Student: What is the target?

Tutor: A DUF1795 domain-containing protein from Planctomycetota, possibly just one domain of it. The site spans strands, a neighbouring helix and loops.

Student: Here is the target sequence: MPATFDNLGIRFEYPENWSVEIQEDLSATSQVVVSSPHTAFWQLSIHPPGTELEPLFDEALAALRSVYQDLDVEPTNEILEGNLIEGYTVNFFSLDLTSTCWIRGIESPEYNFLVISQAEDREFEQVHLVFEAMLASVLRNQQKIEQ

And the starting minibinder, with two helices and 71 residues: NLKNEIMRISIMIIFIKNQIRMVKMLLDEIEKSGENSDTKDILRKIYKELMELLDILKEELKEFIEEAKKQ

Co-folded model of the target and the binder:
Amino acid sequence: MPATFDNLGIRFEYPENWSVEIQEDLSATSQVVVSSPHTAFWQLSIHPPGTELEPLFDEALAALRSVYQDLDVEPTNEILEGNLIEGYTVNFFSLDLTSTCWIRGIESPEYNFLVISQAEDREFEQVHLVFEAMLASVLRNQQKIEQ
Amino acid sequence: NLKNEIMRISIMIIFIKNQIRMVKMLLDEIEKSGENSDTKDILRKIYKELMELLDILKEELKEFIEEAKKQ
Repeated sequence: MPATFDNLGIRFEYPENWSVEIQEDLSATSQVVVSSPHTAFWQLSIHPPGTELEPLFDEALAALRSVYQDLDVEPTNEILEGNLIEGYTVNFFSLDLTSTCWIRGIESPEYNFLVISQAEDREFEQVHLVFEAMLASVLRNQQKIEQ
Repeated sequence: NLKNEIMRISIMIIFIKNQIRMVKMLLDEIEKSGENSDTKDILRKIYKELMELLDILKEELKEFIEEAKKQ
């Protein structure tokens, strides 16, 4: 049974056994982090409409490079709920385990989103569809708000 | 600019917090198994280093936010 997040002008469903944290104290940018009971996290950053995605990707990649070494970065694109999703797939080692991070950017009329999702690779294979479902849920609910 | 620095540090903090969570999980697994004390010592050192880095990043973030308010 899914849980519902409904705050900060956005709404989405997430797994009931995952935890949610809001980080509003971090300047003007609101962030929501949803964490699995294991290694996975999904982070949504909410930005004003018209915010250029490329600088957001640059900062996310710079953050990864500051924390991890020898990143394998590959551009990715997909269509989700009728939206073009641009970004990167990043592979690296964390605590001697291979890990995958998705960096995703979405433009919409009300907000532009940056989504960072990551897990150790064995968990990533199990939960990547959950990451997709949460983003799809955000986008479906944004379409309803637009009316 | 300062907004970019704030965003980058905020993202770094999230990655570091998650690594701390992963180390805690690994330490708990080893405690339950009663296995390999060398790995346990390595993970405890990593945990301490990650906590120190997290404190540094939080202080840097506060400084950048305060500087941004002056603009």

Tutor: All structures and binding effects here are computed, not measured. Each round compares binder replacements with the parent, the best design so far.

Student: What does Phe15→Trp/Ile46→Lys do?

Tutor: It is predicted to bind far worse. Phe15, on the first helix, occupies a largely hydrophobic pocket including target Phe41, Leu64, Val67 and Tyr68. Trp hydrogen-bonds to target Gln118 but may fit poorly, while Lys46 brings charge beside target Leu95. Either could be responsible.

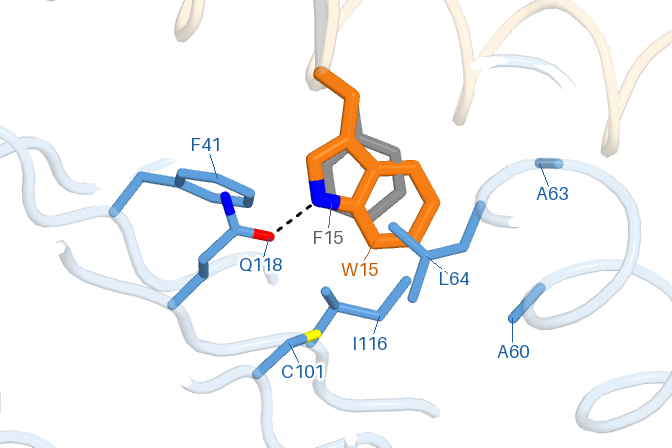
Phe15→Trp near target Phe41, Leu64 and Gln118, with the old side chain gray, the new orange and target residues blue. Each close-up shows one of several predicted models, with close polar atoms joined by dashes; a bond that most other predictions lack is treated as absent in the text.

Student: And Asn4→Gly/Ile14→Thr/Glu29→Pro/Ile46→Ala?

Tutor: The predicted effect is neutral. Thr14 keeps isoleucine's neighbours, target Val33, Phe41 and Gln43, and hydrogen-bonds to Gln43. That may offset Gly4 withdrawing from target Glu59 and Ala46 leaving target Leu95. Position 29 stays outside the interface.

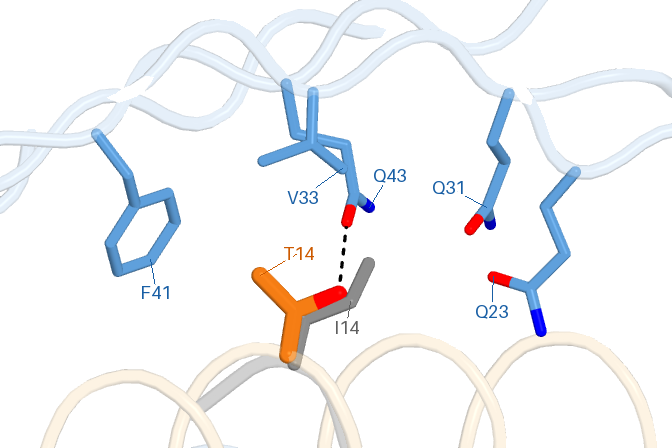
Ile14→Thr beside target Val33, Phe41 and Gln43.

Student: What about Arg8→Thr/Ile14→Val/Arg21→Lys/Val23→Ala?

Tutor: Predicted binding hardly changes. Thr8 exchanges a salt bridge to target Glu59 for a hydrogen bond, and Lys21 still bonds to the target backbone at Ser36 and His38, though not Ala40. Val14 and Ala23 retreat from target Gln43 and Leu95, respectively.

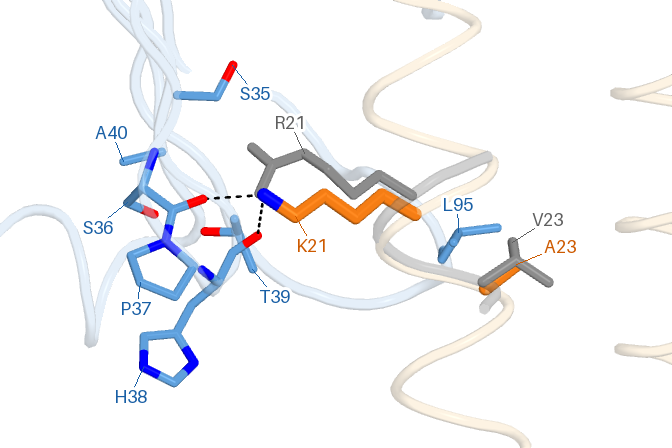
Arg21→Lys/Val23→Ala with target Ser36, His38, Ala40 and Leu95.

Student: Arg8→Trp/Ser10→Gln/Asn18→Arg/Leu61→Val?

Tutor: This is predicted to bind worse. Gln10 bonds to target Gln31, and Arg18 extends asparagine's backbone bonding along the target's His38 loop. But Trp8 forfeits the salt bridge and lies against target Leu56 and Glu59, which binder Met7 leaves, perhaps crowded out.

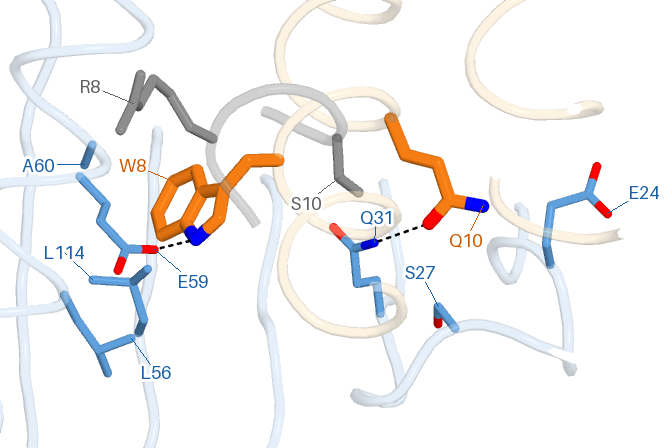
Arg8→Trp/Ser10→Gln among target Gln31, Leu56, Glu59 and Leu114.

Student: How does Ile11→Leu/Arg21→Lys fare?

Tutor: The predicted effect is positive, making this the new parent. Leu11 keeps target Ala60 but loses Ala63 and Ile116, while Lys21 again bonds to the loop backbone and rests against target His38. These contacts don't explain the gain, and neither replacement is tested alone.

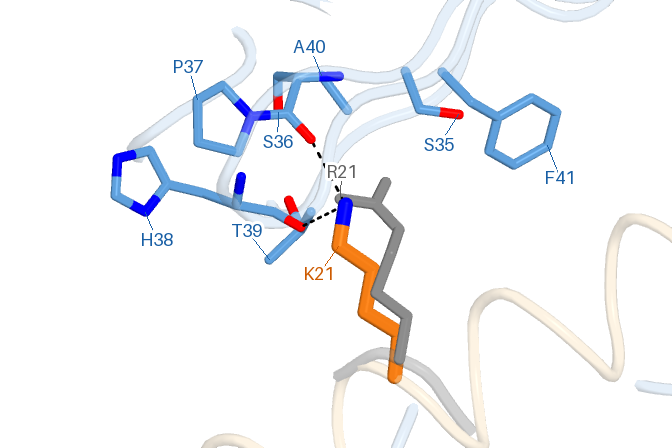
Arg21→Lys beside target Ser36, His38 and Ala40.

Student: What happens with Ser10→His/Met22→Trp?

Tutor: The pair is predicted to bind worse. His10 bonds to target Gln31, and Trp22 spreads beyond methionine's partners, target Thr39 and Leu95, to Ser94, Leu97 and Glu120. Yet binder Phe15 loses target Tyr68, so the added bulk may shift the helix.

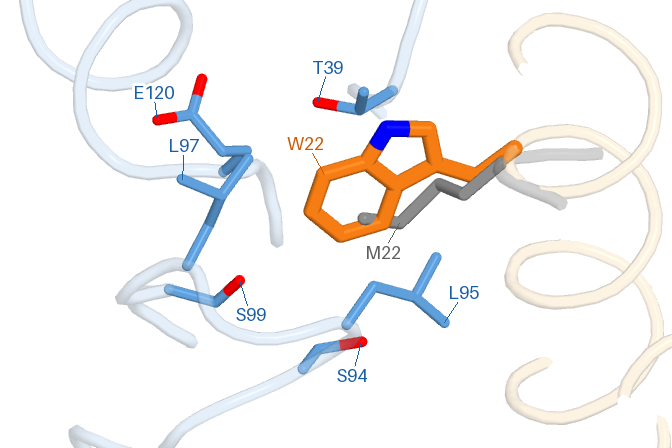
Met22→Trp among target Thr39, Leu95, Leu97 and Glu120.

Student: And Leu11→Phe/Ile46→Tyr?

Tutor: No real change is predicted. Phe11 reaches further than leucine, to target Leu114 and Ile116, and Tyr46 keeps target Leu95. Binder Met12 loses target Val67, possibly cancelling any benefit.

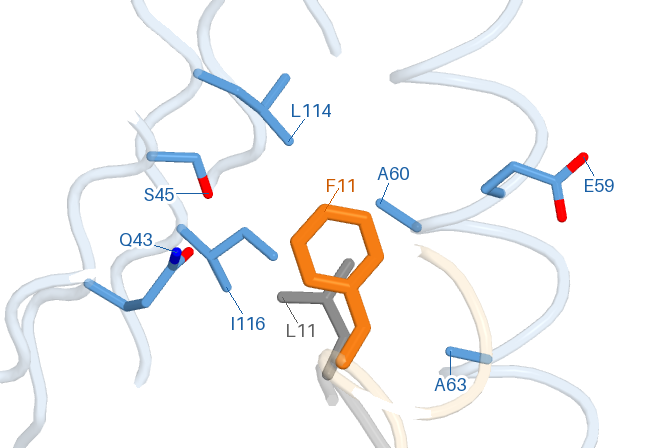
Leu11→Phe near target Ala60, Leu114 and Ile116.

Student: What about Ile14→Val/Asn18→Asp?

Tutor: Predicted binding stays level. Both still touch target Phe41, but Val14 gives up target Val33 and Gln43, and Asp18 loses the backbone bond to target Thr39. Those contacts seem dispensable here.

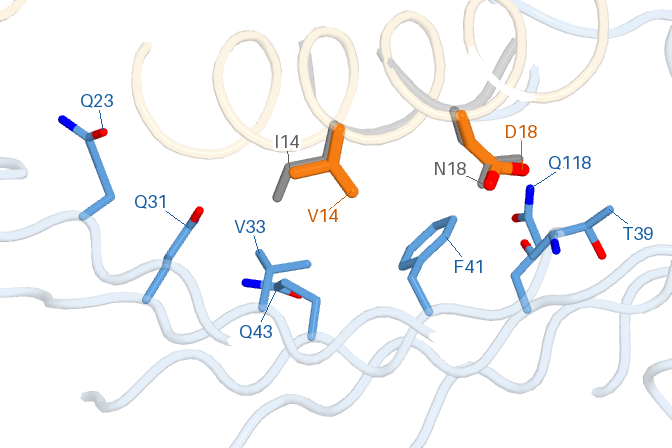
Ile14→Val/Asn18→Asp with target Val33, Thr39 and Phe41.

Student: Arg8→Trp/Phe15→Leu?

Tutor: The predicted effect is strongly negative. Trp8 loses the salt bridge, retaining only target Ala63. Leu15 no longer reaches target Tyr68, Ile116 or Gln118, probably leaving the pocket underfilled. The two losses can't be separated.

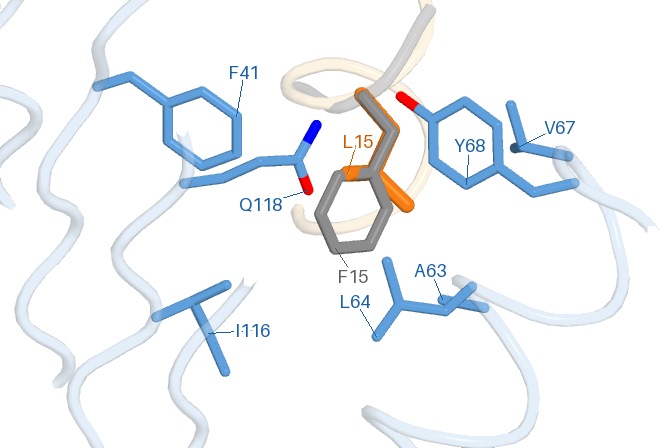
Phe15→Leu among target Phe41, Tyr68, Ile116 and Gln118.

Student: What does Phe15→Glu/Lys17→Ala/Lys21→Glu/Met22→Trp do?

Tutor: It is predicted to bind much worse, and its placement is too uncertain to read contacts. In the parent's arrangement, Glu15 would bury a charge among hydrophobic groups, and Glu21 couldn't donate lysine's hydrogen bonds. Both are plausible causes.

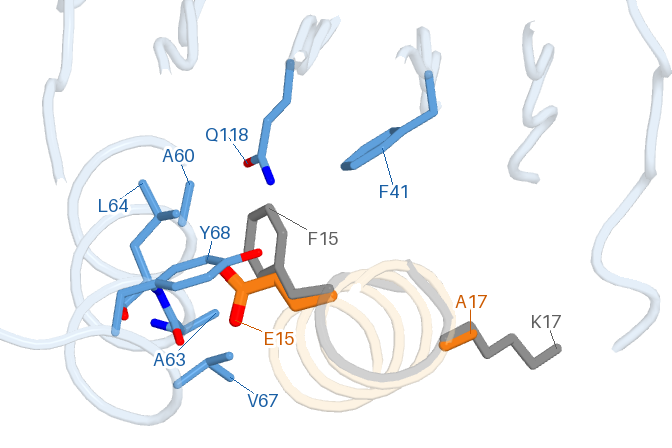
Phe15→Glu/Lys17→Ala laid onto the parent's pose, with target Phe41, Leu64 and Tyr68.

Student: How about Met7→Leu/Gln19→Asp/Thr39→Arg/Ala68→Tyr?

Tutor: This is predicted to bind better and becomes the parent. Leu7 keeps methionine's contacts with target Leu56 and Leu114, adding His47 and Glu59. Where glutamine simply touched target Tyr68, Asp19 accepts hydrogen bonds from its hydroxyl and from target Ser94. On the second helix, binder Tyr68 newly meets target Ser27, and Arg39 grazes target Leu95. Any of these could contribute.

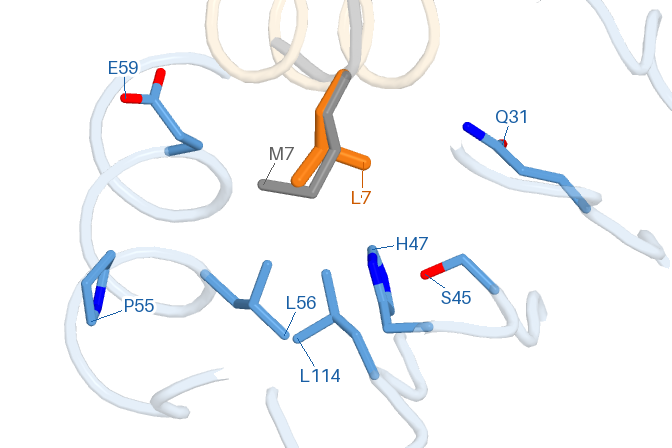
Met7→Leu among target His47, Leu56, Glu59 and Leu114.

Student: And Met25→Glu/Ile65→Val?

Tutor: The predicted effect is negligible. Glu25 still touches target His38 and Val65 still touches target Leu26, so these positions appear tolerant.

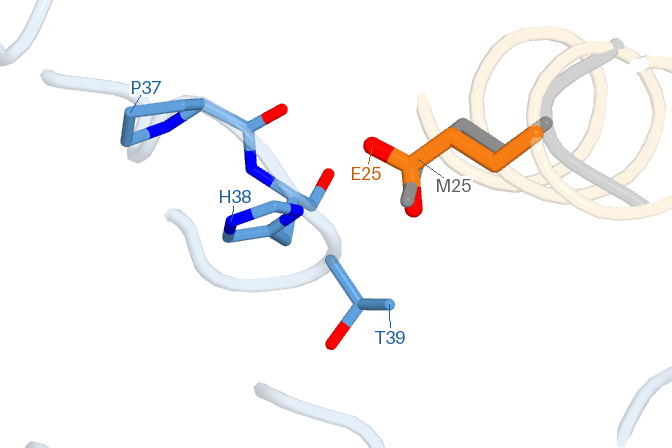
Met25→Glu beside target Pro37, His38 and Thr39.

Student: Asp19→Leu/Lys69→Leu?

Tutor: Predicted binding is about the same. Leu19 trades aspartate's hydrogen bonds for nonpolar contact with target Tyr68 and Leu95, and Leu69 picks up target Ser27. Packing may substitute for those bonds.

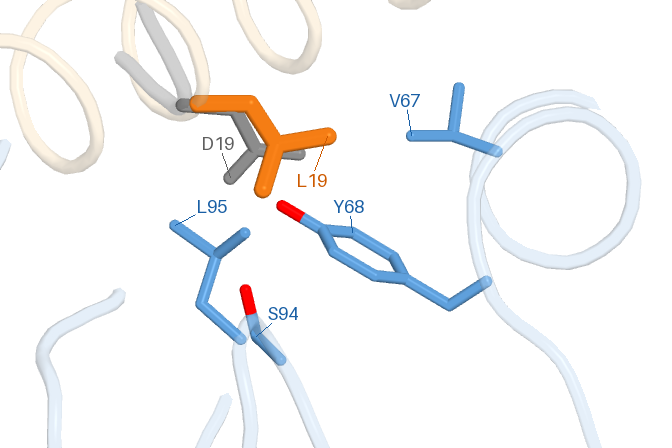
Asp19→Leu near target Tyr68, Ser94 and Leu95.

Student: What about Leu11→Ser/Phe15→Glu/Lys21→His/Tyr68→Leu?

Tutor: Here the predicted effect is heavily negative. Glu15 bonds to target Tyr68 and Gln118, but that probably cannot repay burying its charge. Meanwhile, Ser11 leaves target Ala60, His21 loses the bond to target Ser36, and Leu68 leaves target Ser27.

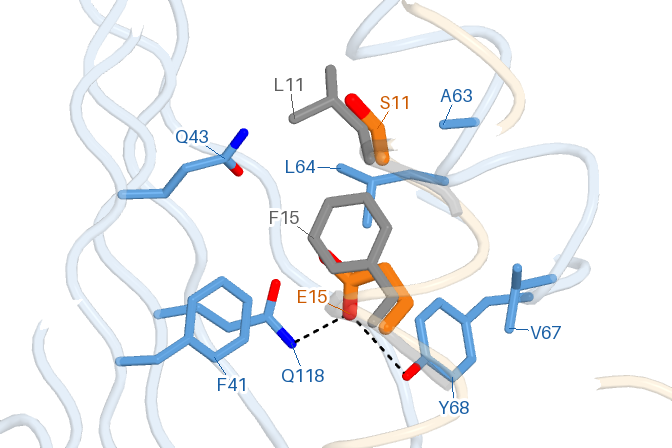
Phe15→Glu/Leu11→Ser among target Phe41, Ala63, Tyr68 and Gln118.

Student: And Lys3→Glu/Asp19→Ser?

Tutor: It is predicted to bind much as the parent does. Glu3 loosens contact with target Ala28, and Ser19 keeps the bond to target Tyr68 but not Ser94, again suggesting latitude at position 19.

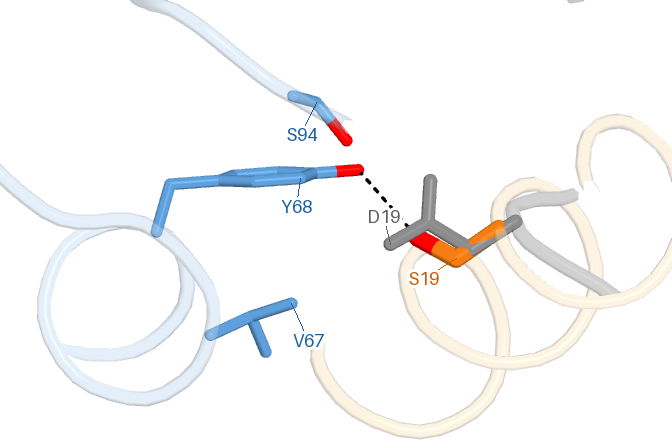
Asp19→Ser beside target Val67, Tyr68 and Ser94.

Student: What happens with Leu11→Trp/Phe15→Leu/Lys21→Met/Lys69→Gln?

Tutor: The predicted effect is neutral, so the parent stays. Leu15 loses target Ile116 and Gln118, but Trp11 reaches target Ile116 and Leu114 and bonds to Gln43. The larger ring one turn away may compensate, which could explain the contrast with Arg8→Trp/Phe15→Leu. Met21 abandons the loop, and Gln69 makes no lasting contact.

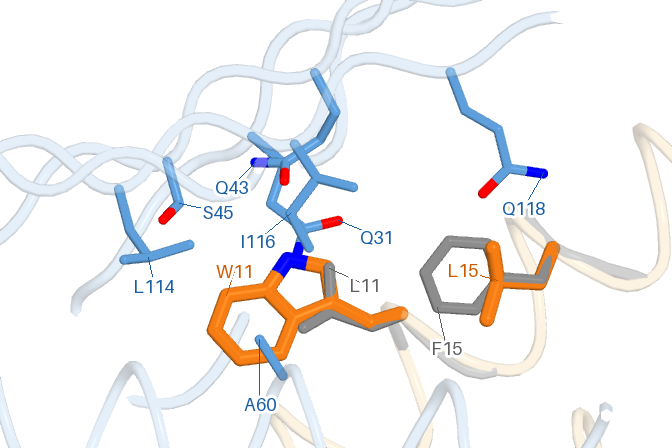
Phe15→Leu/Leu11→Trp with target Gln43, Leu114, Ile116 and Gln118.

Student: Which design is best overall?

Tutor: The one carrying Ile11→Leu/Arg21→Lys and Met7→Leu/Gln19→Asp/Thr39→Arg/Ala68→Tyr. It is predicted to bind better than the start, with a confidently modelled interface.

Its sequence is: NLKNEILRISLMIIFIKNDIKMVKMLLDEIEKSGENSDRKDILRKIYKELMELLDILKEELKEFIEEYKKQ

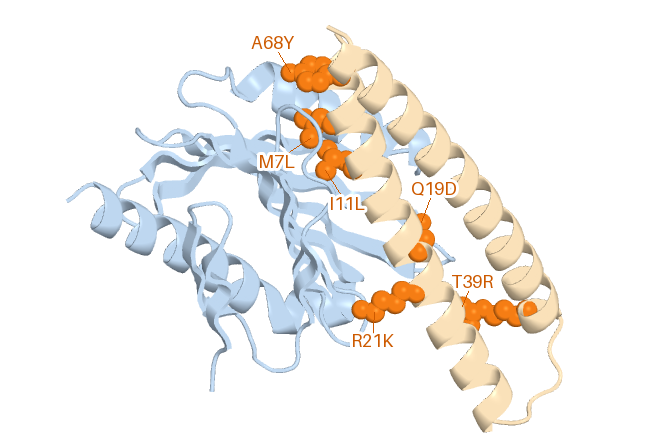
The final complex, target pale blue and binder pale orange, with side chains that differ from the start as orange spheres.

Student: So what does this target want from a binder?

Tutor: The predictions favor a helix with a hydrophobic face centred on Phe15, filling the pocket around target Phe41, Leu64 and Tyr68. Leu7, Leu11 and Met12 continue that face along the target's helix, and Met22 meets target Leu95. Around it, they favor Arg8 near target Glu59, Lys21 at the His38 loop and Asp19 by target Tyr68 and Ser94, though each is replaceable in some combination. Positions 14, 25 and 65 also allow some variation.

They disfavor Glu or Trp at 15, Leu there without a larger neighbour at 11, and Trp at 8 or 22, though all are seen only alongside other replacements. Extra contacts alone do not reliably improve predicted binding.